Q: An exposed phenylalanine sits on a helix of the target, a putative ParA protein from Alphaproteobacteria. How does a two-helix minibinder meet it?

Target: MASVLVVATSKGGTGKTTIAASLAAYWRSDGKRVAMLDTDPNQAATRWFRKGSSYDNVEAQATSDEHAIIGAVQDLSERADIVIVDTAGFGNQSMIYAVGIADLVLIPVMADEASLFEASKMKKVIQSASALTRREIAFRTVLNRVKRATVVRHTERQLEALGLNPVDARIGDRAVFQEASYHGSSPQELAPKATASMEIRRLARELEPALLKT

Starting binder: SLEEEFEKERKEFLKEFSKILKIFYEFGKKEDPGFMSDEEFEKFAKEETKELEESLKKLIEILRKSR

Structure prediction before any mutation:
Amino acid sequence: MASVLVVATSKGGTGKTTIAASLAAYWRSDGKRVAMLDTDPNQAATRWFRKGSSYDNVEAQATSDEHAIIGAVQDLSERADIVIVDTAGFGNQSMIYAVGIADLVLIPVMADEASLFEASKMKKVIQSASALTRREIAFRTVLNRVKRATVVRHTERQLEALGLNPVDARIGDRAVFQEASYHGSSPQELAPKATASMEIRRLARELEPALLKT
Amino acid sequence: SLEEEFEKERKEFLKEFSKILKIFYEFGKKEDPGFMSDEEFEKFAKEETKELEESLKKLIEILRKSR
């Protein structure tokens, strides 16, 4: 039975699709069966996967119909170890439905106050979802597009103080992510020894305890 | 201002929060129709909304003081 990872944020430009695609490629290269559901009307993940052959072994579906999400995830789960759901934001009920069936919600955050505010809203949604669905829905935050170490440490302390469950991994603002997006590839494929690839691997390994239960 | 933006977002989100909770309540009822009565849900939703409001107000205050 597949585990469901929902990558969610209400703020655009936080890099959610980049993280979702990079994780898919990493887990696929690590021998996992990976599927993707793209619920964002922009279909950025769908377009990324179609640009080349790097994601041929990752089954992908797209829907912006919130009522189709549960069925799509169930269908993908028949052929996957991990189903990654890429979402839009709170103004779209698709994200709410995805959270309701998630095993883990990953919340990309930037080192700014708006991201902290949005993550705090998401935390409450997830806690309420767990209570009302009677499912253990975990969540973690990950700092993305980081540049300055001082700001990163300050933001990490704020995430911890607010109970936002930050992972240790941090995803830097790195050119290889743009190159991967342009070619429909991944950091692991383009530059397996580069810092970006090690950051994605570290992130993936931190998420696995919640996603790879036996 | 940033603080005014956060207050506006807080108020707008509180309006939507009850709809979000109802979606999750329907999930729970589908799996176990008797797990929570409508009256129990109303009480739960009232408390969750109060906690959300308090948490977001506290966060706005924290962000204001860190300027």

A: Both binder helices flank that residue, F117, while the binder's other end covers a hydrophobic patch around target I96 and L132. All structures and binding effects here are computed, not measured. Each mutant is built from and compared with the reference, the best design so far.

Q: Binder I20 rests against target I96 and V125. What does I20E do?

A: The modelled interaction gets much weaker. E20 reaches target F90 and I96 but leaves V125, and burying a charge among these oily side chains is probably costly.

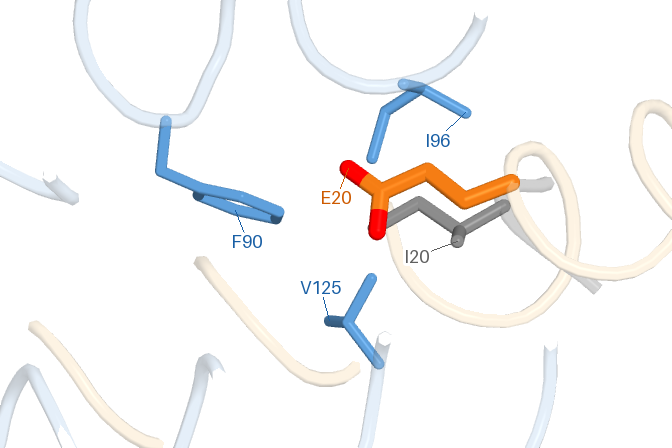
I20E beside target F90, I96 and V125, with the old side chain gray, the new one orange and target residues blue. Throughout, dashed lines are the polar contacts of just the one model drawn; the description keeps to bonds found in a majority of the models.

Q: Binder L21 touches target L132. How does L21F fare?

A: It ranks far worse. The ring adds target S128, but binder E48 loses its hydrogen bond to that serine and its salt bridge to target K124. The extra bulk may displace E48.

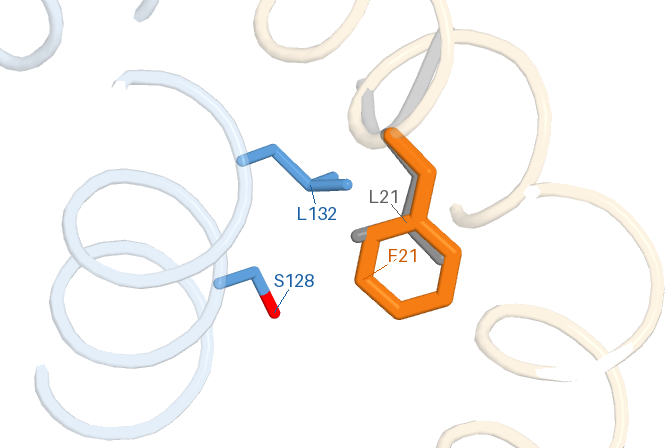
L21F with target S128 and L132.

Q: What about F13Y, where the binder's ring meets target F90, K121 and V125?

A: That swap is predicted to weaken binding. Y13 hydrogen-bonds to K121 but loses the other two partners, suggesting that a hydroxyl suits this spot poorly.

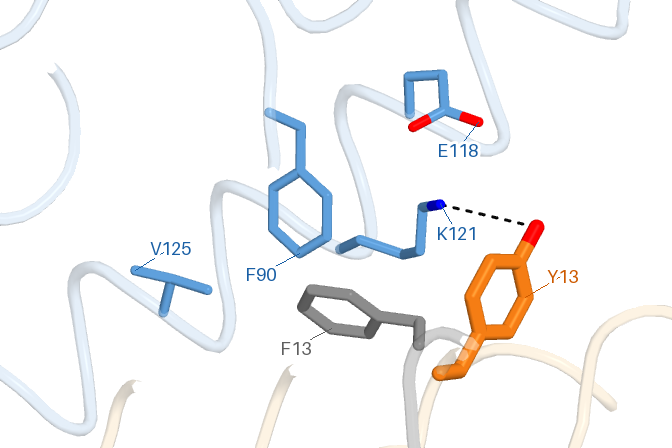
F13Y among target F90, E118, K121 and V125.

Q: Back at the leucine beside target L132, what happens with L21Y?

A: By the model, this mutant is far less likely to bind. Like phenylalanine, tyrosine adds target S128 while binder E48 loses its polar links, which again points to crowding.

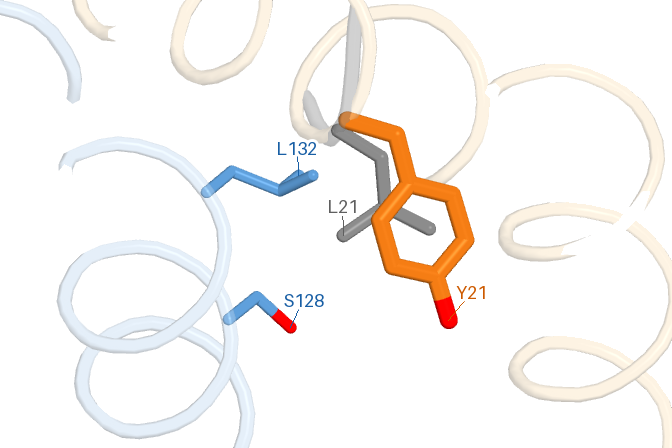
L21Y next to target S128 and L132.

Q: Binder F27 lies against target I70, Y97, G100 and T133. And F27W?

A: It ranks about the same and is not kept. W27 adds target I101, while binder F24 loses target G100, so gain and loss may cancel.

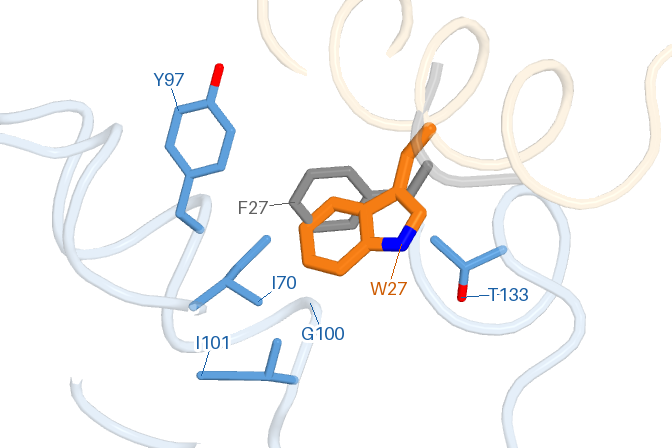
F27W with target I70, Y97, G100, I101 and T133.

Q: One mutant combines F13P, F27S and F44L. The first two rings touch the target around F90 and I70, respectively, and F44 meets target A131 and L132. What follows?

A: A much weaker binder is expected. The model cannot place it reliably, so its contacts are unknown. Proline may disrupt the first helix, and three aromatic rings are gone, but no single swap can be blamed.

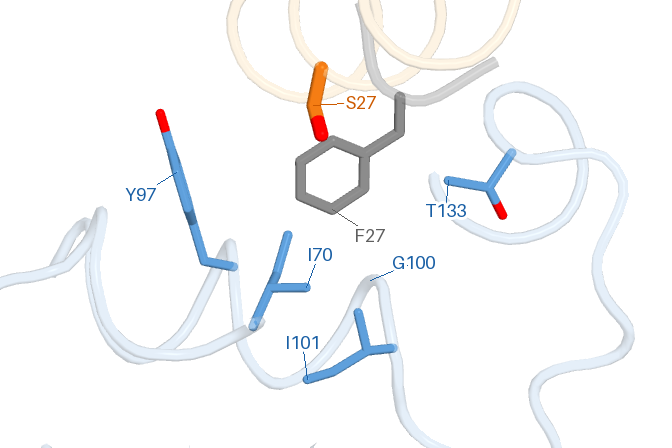
F27S with target I70, Y97, G100, I101 and T133.

Q: In the binder's loop, D32 forms a salt bridge with target R134. What does D32K change?

A: Predicted binding hardly moves, and the starting design remains the reference. K32 puts like charges close together, so the bridge seems dispensable, perhaps because water screens these charges.

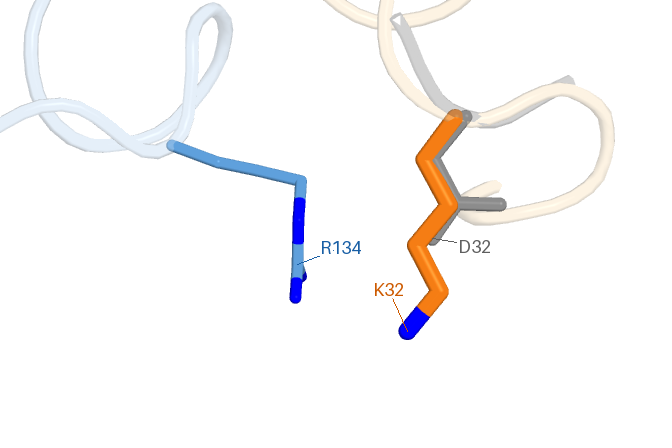
D32K near target R134.

Q: Take L2I, F6L and F24L together. Binder L2 touches target E113; F6 meets target E113, A114 and F117; and F24 sits among target I96, G100, V125, A129, L132 and T133. How do they do?

A: The modelled interaction gets stronger, and this mutant becomes the reference. On the target, I2 keeps E113, L6 keeps only F117, and L24 touches I96, S128, A129 and L132. Binder F27 also trades target Y97 for I101. Leucine may fit the patch more comfortably, though the swaps' effects cannot be separated.

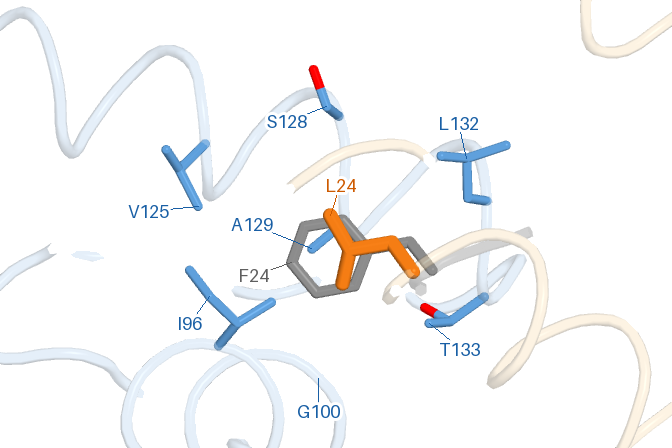
F24L amid target I96, G100, V125, S128, A129, L132 and T133.

Q: On the binder's second helix, L63 now contacts target E113 and L116. What about L63F?

A: It is predicted to strengthen binding and joins the reference. F63 keeps both partners, and binder L56 regains target K121, though some first-helix contacts go. The ring plausibly fills this space more fully.

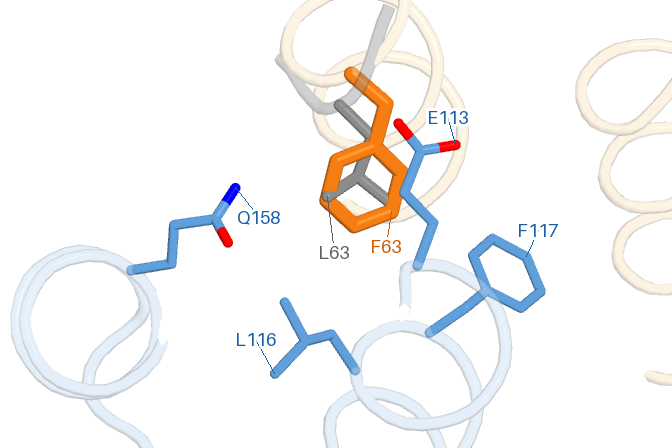
L63F beside target E113, L116, F117 and Q158.

Q: Binder L6, L59 and I60 all touch target F117, and L59 also meets target L162. How do L6K, L59I and I60V fare together?

A: They rank far worse. K6 leaves F117 for a salt bridge with target E113, while I59 and V60 keep their partners. Thinner hydrophobic cover on F117 could be responsible, but no swap is isolated.

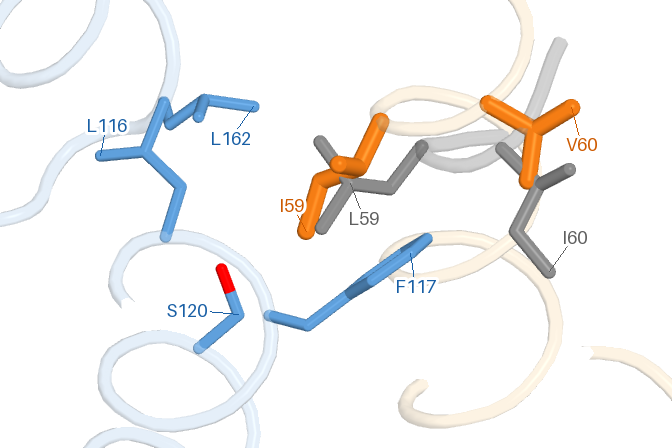
L59I and I60V with target L116, F117, S120 and L162.

Q: What does F63W do to the ring lying against target E113 and L116?

A: Binding is predicted to weaken greatly. W63 keeps both and adds target F117, but binder R67 loses its salt bridge to E113. Tryptophan may be too large here.

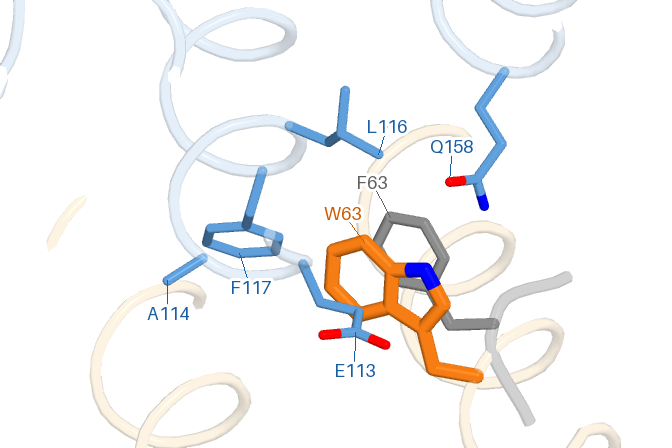
F63W among target E113, A114, L116, F117 and Q158.

Q: Consider L24W, F27Q and D32W. Binder L24 touches target I96, A129 and L132; F27 meets target I70, G100 and I101; and D32 pairs with target R134. What is the result?

A: The model makes binding much less likely. W24 spreads across the patch and hydrogen-bonds to the I96 backbone, Q27 only grazes the target, and W32 leans on R134 without a salt bridge. Crowding at 24 or losing the ring at 27 might each contribute.

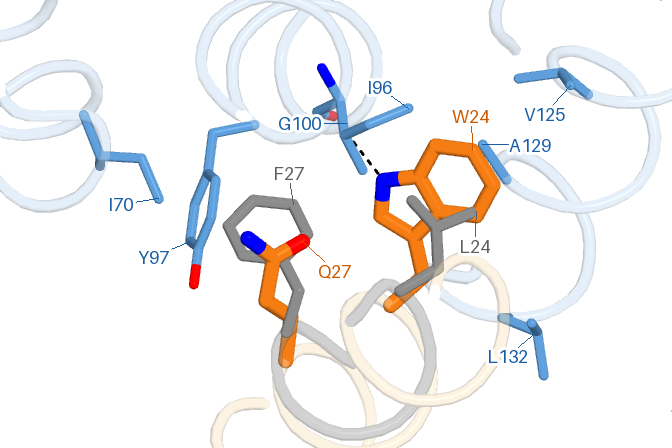
L24W and F27Q with target I70, I96, Y97, G100, V125, A129 and L132.

Q: In this reference, binder F13 touches target F90 and K121. How does F13Y do here?

A: It ranks far worse. Y13 keeps the same partners, so the contacts don't explain the drop. Partly burying the hydroxyl is one possible cost.

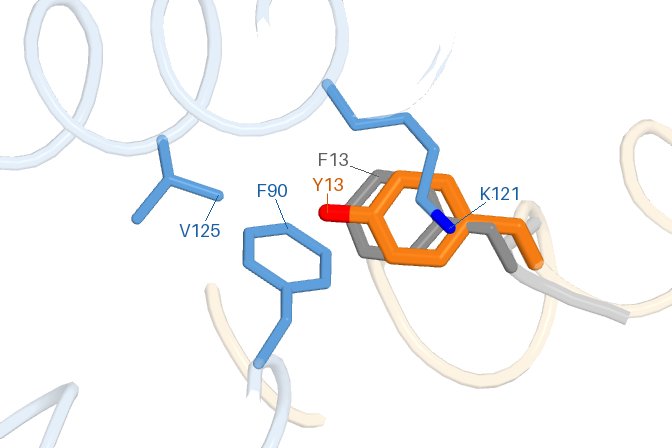
F13Y beside target F90, K121 and V125.

Q: And L24E, E51F and F63V? Binder L24 sits by target I96, A129 and L132, E51 pairs with target K124, and F63 covers target E113 and L116.

A: This mutant is expected to be a far weaker binder. No dependable binding arrangement emerges. A charge facing the hydrophobic patch is a plausible cause, but so are removing the acid at 51 and shrinking 63.

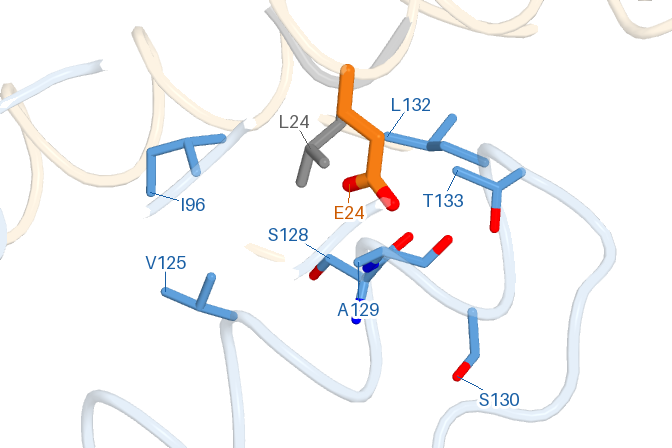
L24E, overlaid on the reference's pose, with target I96, V125, A129 and L132.

Q: What if F13A replaces the ring against target F90 and K121?

A: The modelled interaction gets weaker, though by less than with tyrosine in this reference. A13 keeps K121 but loses F90, and binder E9 loses its salt bridge to K121. Alanine is probably too short to span the site.

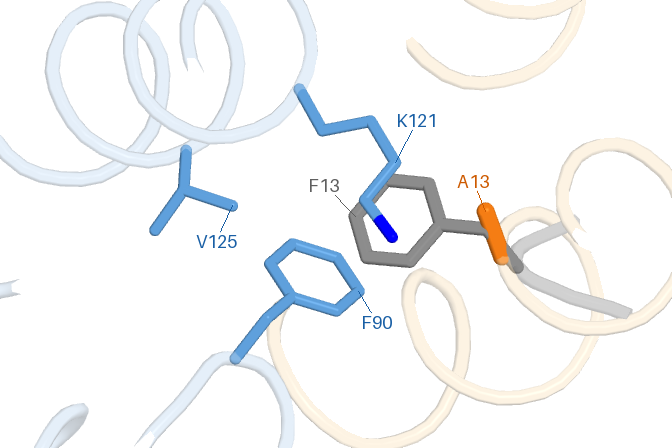
F13A with target F90, K121 and V125.

Q: Binder F41 touches target L132, E48 and E51 pair with target K124, and E48 hydrogen-bonds to target S128. What comes of F41L, E48Y and E51R?

A: Together they are predicted to weaken binding sharply. L41 merely brushes L132, Y48 skims target S128 and A131, and R51 finds no lasting partner. Losing both acids beside K124 is a likely reason, although F41L may contribute.

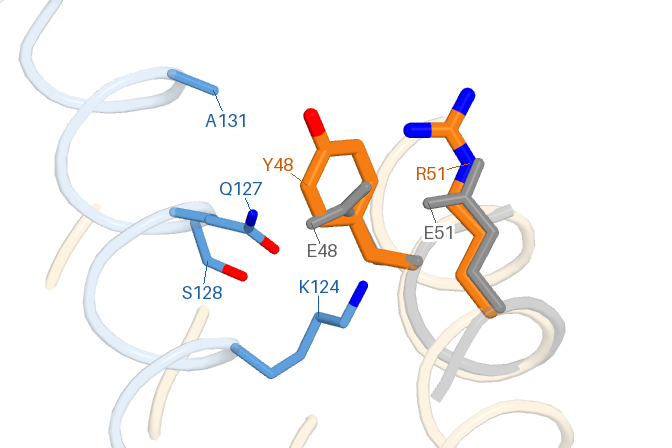
E48Y and E51R near target K124, Q127, S128 and A131.

Q: Which design comes out best overall?

A: The one carrying L2I, F6L, F24L and L63F. It ranks far better than the start, and its interface is predicted with confidence.

Final binder: SIEEELEKERKEFLKEFSKILKILYEFGKKEDPGFMSDEEFEKFAKEETKELEESLKKLIEIFRKSR

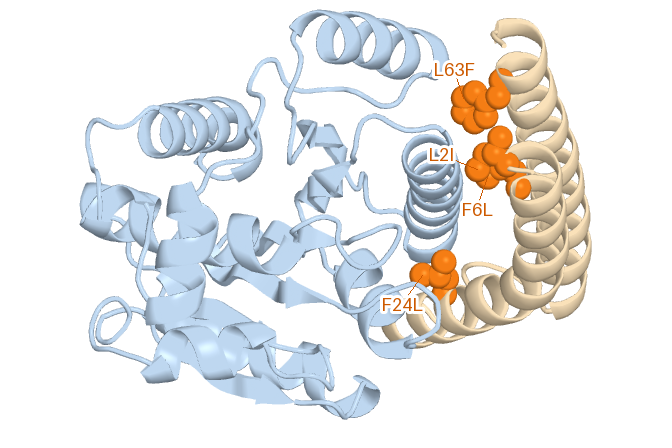
The final complex, with the target pale blue, the binder pale orange and the side chains from L2I, F6L, F24L and L63F as orange spheres.

Q: So what does this target want from a binder?

A: The predictions favor hydrophobic side chains of well-matched size. Binder L6, L56, L59 and I60 surround target F117. Nearby at 63, phenylalanine is preferred to leucine or tryptophan, and at 13 to tyrosine or alanine. Binder I20, L24 and an aromatic ring at 27 cover the region around target I96, while binder F41 and F44 meet target L132. Acids at binder 48 and 51 appear worth keeping for target K124, though neither is swapped alone, whereas the charge at 32 matters little.

The predictions disfavor charges in the hydrophobic patches, aromatic rings at binder 21 and, less certainly, proline within a helix. They also caution against larger side chains that gain contacts at the expense of a neighbor's salt bridge.